# Designing a minibinder against an Anaerococcus DUF2750 protein

The target is a DUF2750 domain-containing protein from Anaerococcus; the sequence used here may represent just one domain of it.

Target sequence: MENFKKYTIEDLSPEPLFIVDISWNNKGLKVSLESESGLDKIGILFDETVYLYQDTAEFCKPSWDIDSESDYYPFYYSEKSDMIDRLKEDVDHVRDDEIIHFVIIGLDDVVDVLTTDLPKIFKL

The binding site centers on a target strand running from Tyr51 to Ala57. Around it lie a second strand carrying Asp21 to Trp24, loop residues including Thr49, Val50, Phe59 and Val91, and the helical residues Leu87, His93 and Val94.

The starting design is a minibinder of 64 residues.

Starting sequence: MSERKREIELPENYRALIRYDELYQVWRATIWHEDRPYGIIIKVAPTEEEVLAFIEQFKRKNGL

Modelled complex:
């Protein structure tokens, strides 16, 4: 997470969140999260260009898994990442694009999204 | 023994590739559309069954 910044959200509860749905249609990519208690429900909408998303299951041992309750924050982004570099190597016509790597950290999995703009986040 | 790579043709010009990543000891599924340079979907999981299930879920959600 070296080049990543927190994507700050007002009034976010400190409870860990589960990614419960990922849906991609002509309105965009929507990621839905819920707390274990069910009291916090969050939707994330990427309504601009999405180049890819990757869903990585927790058993793949991400470094963020340490002490999740005390230091947990679910949303990060960067304009520099290995995933962006790989996309630009593999897809010539996006080489000069300004790409954002957005990271959504859930309890069971992590979703990485490569996109052109920061998403809209809302309570459900 | 699992197959190292397996390519799956999907309806509507979608393709999927399933492989085992020996370095990280995980299964990876990649879904893309043959005619699009982007719109790539990747699932990483500990088992082949999980990545196959992800592909089936993708098909259901997209009417494939």

All structures and effects on binding described here are inferred by computation, and none has been observed experimentally.

The binder lays its fourth strand alongside the target's central strand, and the two pair through backbone hydrogen bonds. A loop leads into this binder strand, another follows it, and a helix reaches the target from the side. Each trial makes one mutation in the current lead, the best binder so far, and compares the result with that lead.

## The paired strand and its surroundings

Trial 1 makes Y38L in the loop before the paired strand, where the binder's Tyr38 rests against target residues Thr49, Tyr51 and His93. The variant is predicted to bind worse. Leu38 finds no lasting contact with the target. Leucine is hydrophobic, but it has neither a flat ring nor a polar tip, and it seems poorly suited to this partly polar patch.

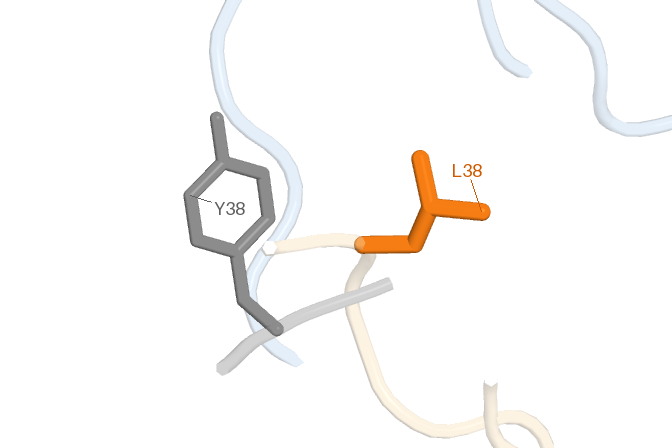
The Y38L site with the old binder laid onto the new pose and no target residue near enough to draw; close-ups show the old side chain in gray, the new one in orange and target residues in blue. In every panel, a dashed line is a polar contact in that particular model; some don't hold up in repeat predictions, and the text doesn't count them.

Trial 2 moves to the loop after the strand with P46W. The binder's Pro46 only grazes Ala57 and Phe59 of the target. Computed binding goes down. The tryptophan merely brushes target Glu58, and binder Val26 loses its packing against target Cys60. The large ring probably disturbs the local fit without finding a surface to cover.

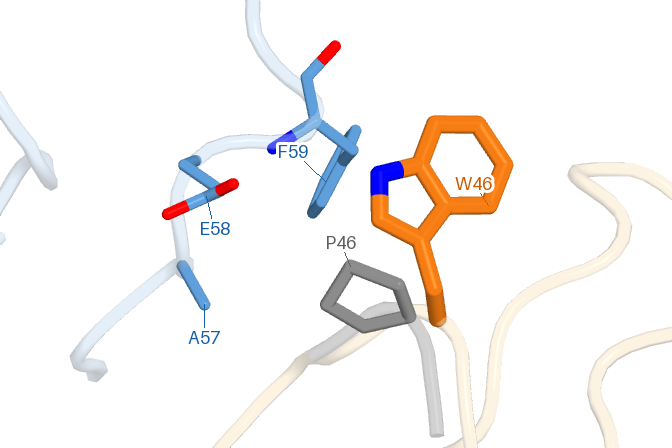
P46W, shown with target residues Ala57, Glu58 and Phe59.

In trial 3, K61E changes a helix residue. The binder's Lys61 forms a salt bridge with target Asp21 and donates a hydrogen bond to the backbone of target Ile22. The calculation disfavors the mutation. Glu61 keeps neither interaction, as its chemistry would suggest: a carboxylate repels aspartate and has no hydrogen to offer a backbone carbonyl.

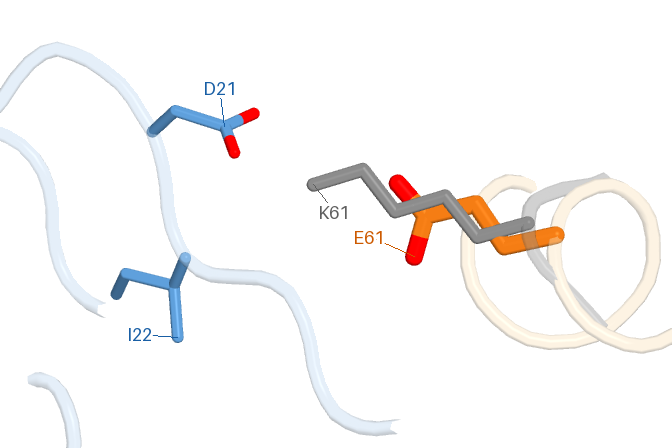
K61E beside target residues Asp21 and Ile22.

Trial 4 introduces I42Q in the middle of the paired strand. Binder Ile42 makes backbone hydrogen bonds with target Tyr53 and Asp55 and packs against Gln54. This variant ranks far lower. Yet Gln42 retains all these contacts, and binder Gly39 even adds a backbone bond to target Val50, so the contacts do not explain the drop. One possibility is that isoleucine, being hydrophobic and branched at its beta carbon, supports the strand much better than a flexible, polar glutamine.

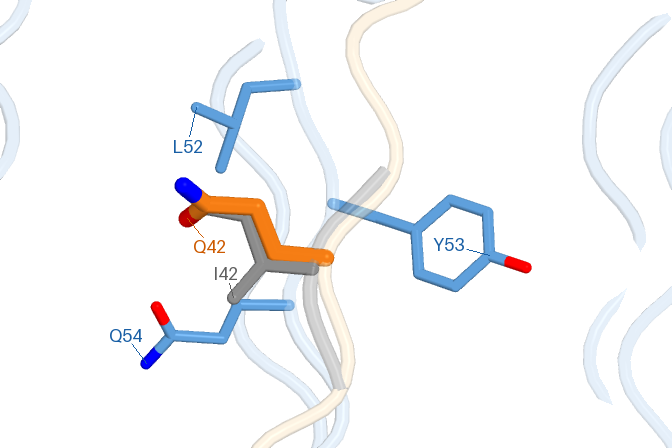
I42Q with the target's Leu52, Tyr53 and Gln54.

Trial 5 tests A45I at the end of the same strand, where the binder's alanine lies in faint contact with target Ala57 and Cys60. The variant scores below the current lead. Isoleucine touches the same residues just as lightly. Its extra bulk gains no packing and may be awkward to accommodate, though the contacts show no clear cause.

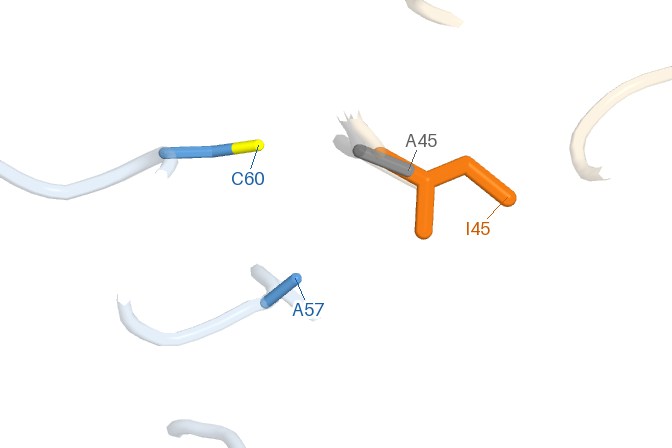
A45I near target residues Ala57 and Cys60.

Trial 6, Y38M, again replaces the binder tyrosine that lies on target Thr49, Tyr51 and His93. Predicted binding is worse. Met38 packs against target Trp24 instead, and the interface shifts. Binder Gly39 trades its backbone bond with target Tyr51 for one with Val50, and binder Phe54 gains contact with target Ile22. Meanwhile, binder Pro37 leaves target His93, and binder Lys61 loses its bond to the Ile22 backbone. The new contacts apparently fail to make up for those given up.

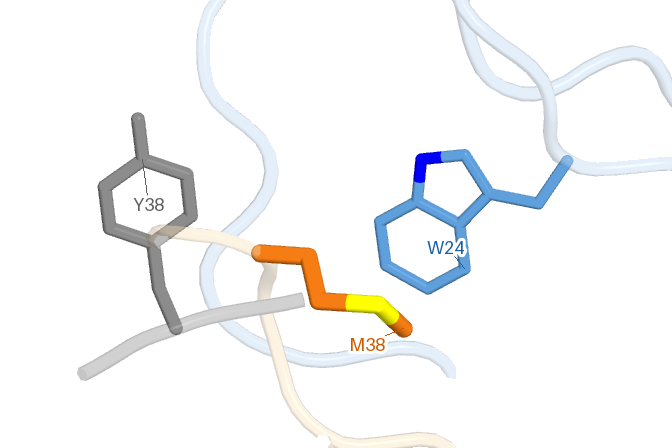
Y38M and target Trp24, with the old binder laid onto the new pose.

## The aromatic face and nearby positions

Trial 7 makes I41M. The binder's Ile41 projects from the paired strand onto the target's aromatic residues Trp24 and Tyr53. The mutant is predicted to bind better. Met41 packs on the same rings, while binder Gly39 gains a backbone hydrogen bond to target Val50. Methionine's flexible chain and polarizable sulfur often suit aromatic surfaces, and may allow a closer fit here. I41M is carried forward in the current lead.

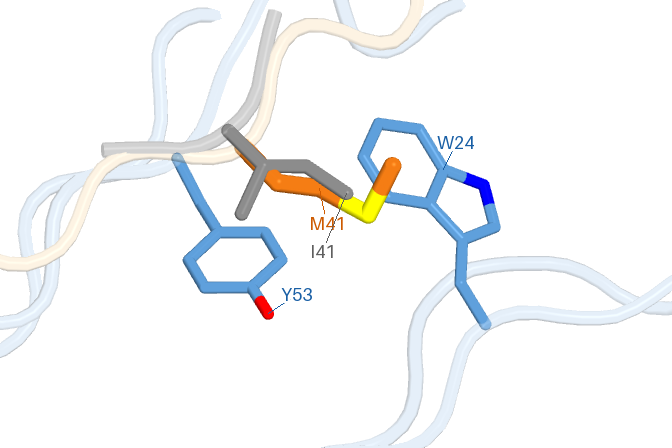
I41M against the target's Trp24 and Tyr53.

In trial 8, F54V alters the binder's helix, from which Phe54 packs against target Tyr53. Computed binding falls sharply. The variant cannot be placed on the target with confidence, so its contacts are uncertain. Valine is probably too short to replace the ring, and its preference for strands over helices may also weaken the binder's fold.

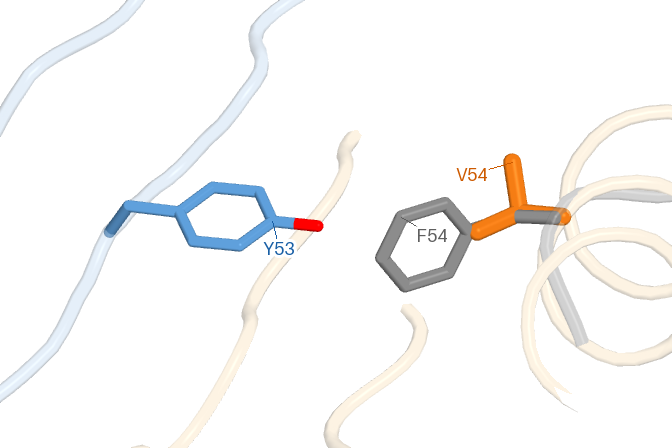
F54V and target Tyr53, with the variant laid onto the earlier design's pose.

Trial 9 is P46K, at the binder proline that now just grazes target Ala57. The variant ranks about level with the current lead and is not kept. Lys46 makes only glancing contact with target Phe59. This position seems to tolerate a flexible, solvent-friendly side chain more readily than the bulky tryptophan, although neither improves on proline.

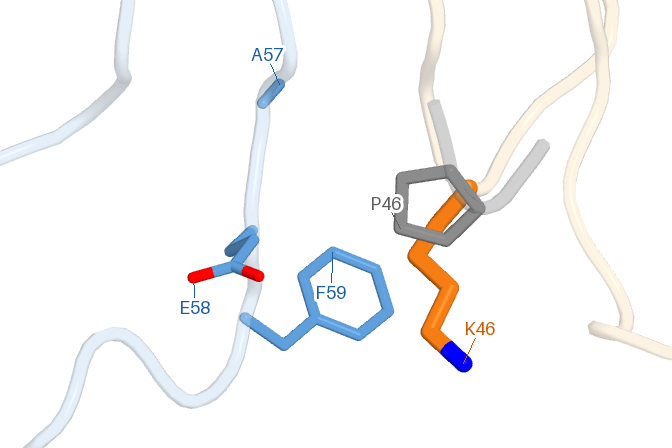
P46K with target residues Ala57, Glu58 and Phe59.

Trial 10 makes I42Y, replacing the binder isoleucine that pairs with target Tyr53 and Asp55 and leans on Gln54. The calculation strongly disfavors it, and no reliable binding arrangement emerges. Tyrosine may be too large for the space beside the paired strands. Together with the glutamine result, this suggests a need for a compact, branched hydrophobic residue.

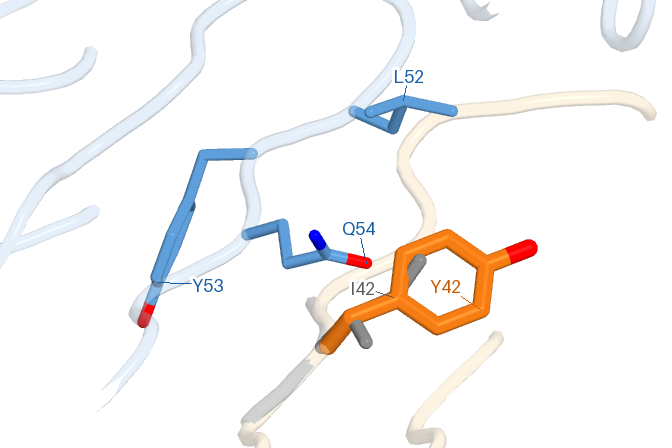
I42Y beside the target's Leu52, Tyr53 and Gln54.

## The entry loop and the charged contact

Trial 11 tests Y38N. In the current lead, the binder's Tyr38 only skims target Val50 and Tyr51. Computed binding is essentially unchanged, and tyrosine stays. Asn38 packs against target Tyr51 and hydrogen-bonds to His93, so a small polar amide appears able to serve this patch. The comparison with leucine and methionine needs care, however, because those replaced a tyrosine that was more fully engaged.

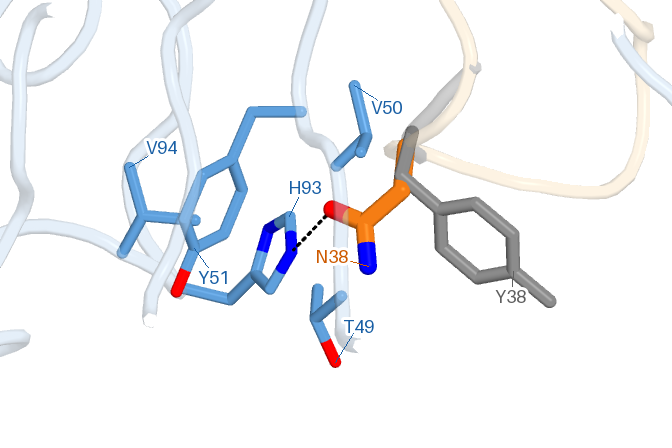
Y38N among target residues Thr49, Val50, Tyr51, His93 and Val94.

Trial 12 makes K61R at the binder lysine that engages target Asp21 and the Ile22 backbone. The variant scores on a par with the current lead, which keeps its lysine. Arginine preserves both the salt bridge and the hydrogen bond. Set against the glutamate result, this implies that a positive hydrogen-bond donor matters more than its exact shape.

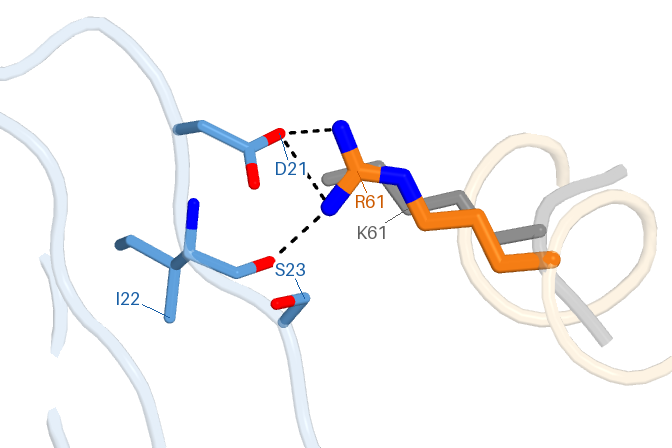
K61R with the target's Asp21, Ile22 and Ser23.

In trial 13, G39I adds a side chain just before the paired strand, where binder Gly39 forms backbone hydrogen bonds with target Val50 and Tyr51. The variant is predicted to bind much worse. Those bonds disappear, and Ile39 makes only marginal contact with target Trp24 and Tyr51. Glycine likely permits a close approach or a backbone conformation that isoleucine cannot match.

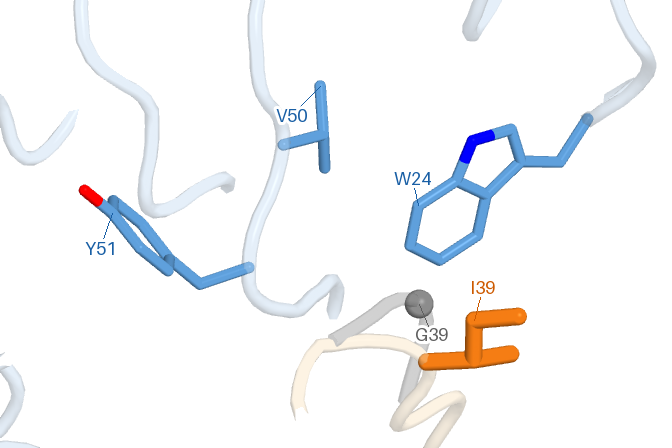
G39I near target residues Trp24, Val50 and Tyr51.

Trial 14 introduces P37D in the same loop. At this stage, the binder's Pro37 has no consistent contact with the target. Computed binding goes up. Asp37 packs against target Val91 and places a carboxylate near His93, a possible hydrogen-bond partner. Removing proline's rigid ring may also help the loop settle against the target. The current lead now carries both I41M and P37D.

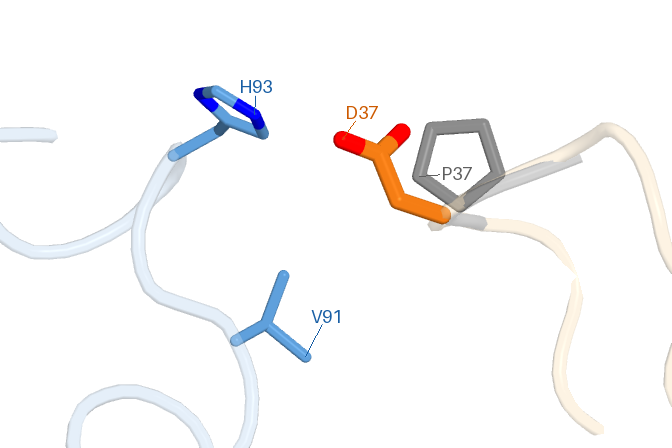
P37D with target residues Val91 and His93.

## Side chains on both faces of the sheet

Trial 15, F54Y, adds a hydroxyl group to the binder ring that packs against target Tyr53. The variant ranks lower. Tyr54 forms a hydrogen bond to Tyr53 in place of the packing contact. The bond probably does not repay the cost of taking a hydroxyl out of water and disturbing the fit between the rings. As with valine, the result points to a preference for a large, nonpolar side chain.

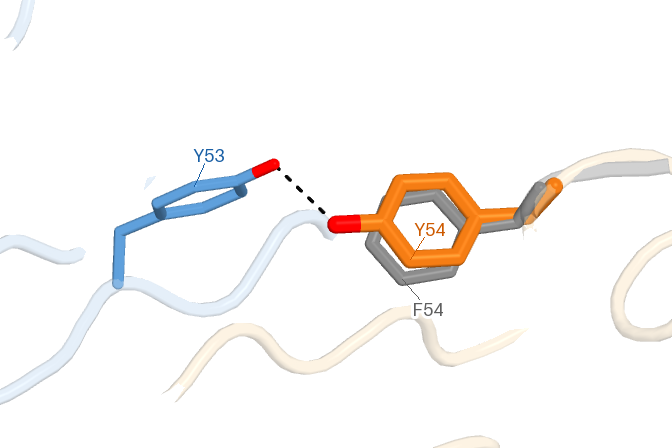
F54Y beside the target's Tyr53.

Trial 16 makes I40F at the start of the paired strand. Binder Ile40 forms backbone hydrogen bonds with target Tyr51 and Tyr53 and packs on Leu52. The calculation favors this mutation. Phe40 keeps those contacts and also reaches target Val91. Binder Tyr38 gains packing on target Thr49 and Val94, and binder Ile42 on target Leu52, although the bond from binder Gly39 to target Val50 is lost. The larger ring seems to fill hydrophobic space between the target's strand and its helical region. I40F joins the current lead.

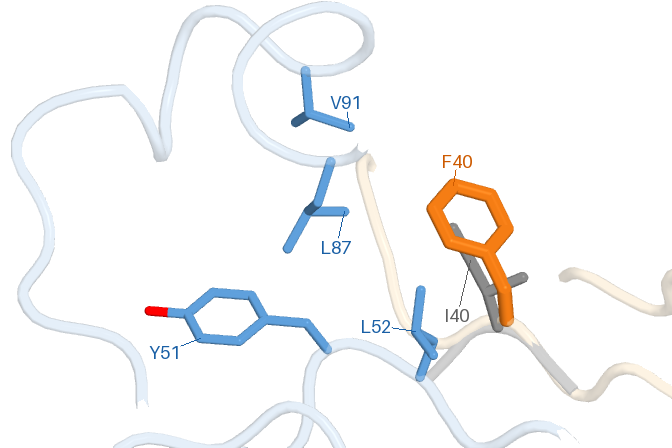
I40F among target residues Tyr51, Leu52, Leu87 and Val91.

Trial 17 turns to the binder's third strand with R28N. In the current lead, Arg28 hydrogen-bonds to target Gln54. Predicted binding stays about the same, and the mutation is not adopted. The shorter asparagine makes no persistent contact with the target, so the arginine's bond appears to contribute little, perhaps because water can satisfy the same polar groups.

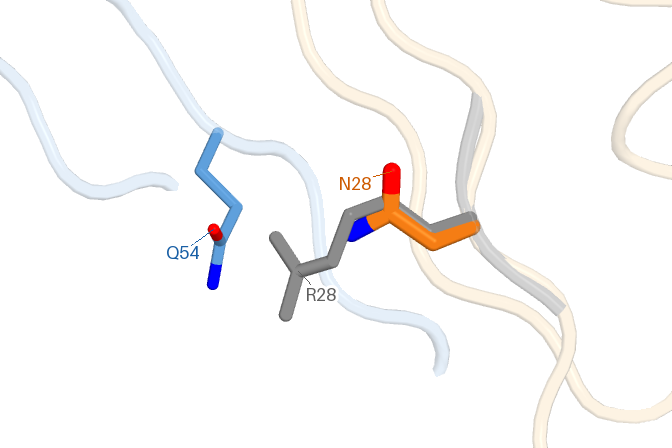
R28N and target Gln54.

In trial 18, Y38K replaces a binder tyrosine that now packs on target Thr49, Tyr51 and Val94. The variant scores below the current lead. Lys38 scarcely reaches target Trp24, and binder Gly39 loses its backbone bond to target Tyr51. Leucine, methionine and lysine all give up the side-chain contact with Tyr51, whereas asparagine maintains it. That contact may help anchor the loop.

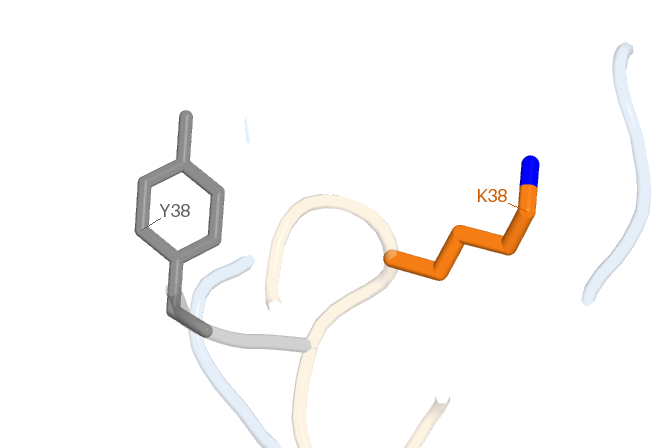
The Y38K site with the old binder laid onto the new pose and no target residue close enough to draw.

Trial 19 tests V44I. The binder's Val44 packs on target Gln54 and Thr56 and makes backbone hydrogen bonds with Asp55 and Ala57. The calculation shows no clear preference, so valine remains. Ile44 preserves these contacts and reaches target Cys60. Binder Tyr38 also gains packing on target His93, while binder Ile42 loses contact with target Leu52. Both branched residues seem to suit the strand, and the small gains and losses may cancel.

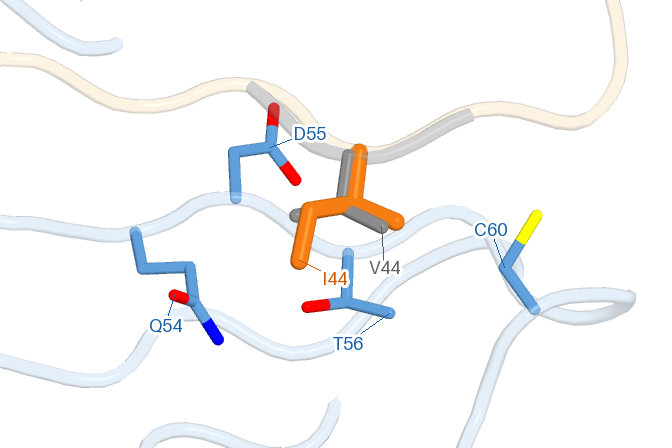
V44I with the target's Gln54, Asp55, Thr56 and Cys60.

## The complete interface

The best design combines P37D, I40F and M41 from the I41M mutation. It ranks far above the starting design, and its interface is predicted with confidence. In this model, binder Asp37 packs against target His93 and hydrogen-bonds to it, and binder Pro46 rests on target Phe59.

Final sequence: MSERKREIELPENYRALIRYDELYQVWRATIWHEDRDYGFMIKVAPTEEEVLAFIEQFKRKNGL

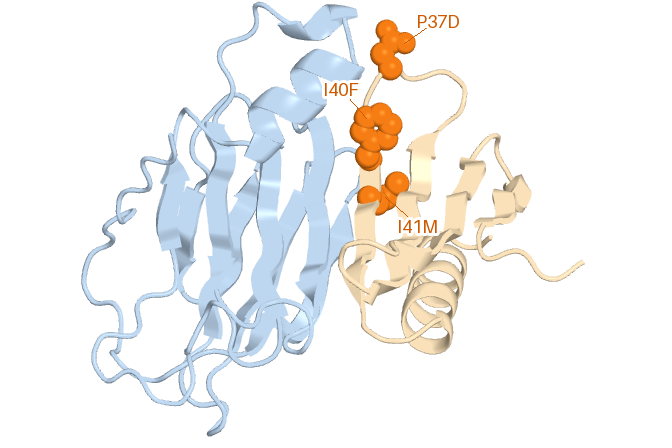
The whole final complex, with the target in pale blue, the binder in pale orange and the side chains that differ from the start as orange spheres.

The predictions favor a binder that pairs its backbone with the target strand from Tyr51 to Ala57 and fits hydrophobic side chains to the surfaces on either side. Phenylalanine at binder position 40 reaches target Leu52 and Val91. Methionine at 41 covers target Trp24 and Tyr53, supported by phenylalanine at 54. Position 42 favors isoleucine over a polar or aromatic replacement, and 44 accepts valine or isoleucine.

At the edges, the calculations favor aspartate at binder position 37, near target Val91 and His93, and glycine at 39. Position 38 does best with a side chain that stays against target Tyr51, as tyrosine or asparagine can. Position 61 favors lysine or arginine opposite target Asp21. Binder Lys43 forms a salt bridge with target Asp55 in both the starting and final models, but its importance is untested, while the hydrogen bond from binder Arg28 appears dispensable.

The changes to avoid, according to these predictions, are leucine, methionine or lysine at binder position 38, a bulky residue at 39, a smaller or more polar side chain at 54, and a negative charge at 61. Large hydrophobic residues at 45 and 46 are also disfavored, probably because added bulk helps only where the target offers a surface to receive it.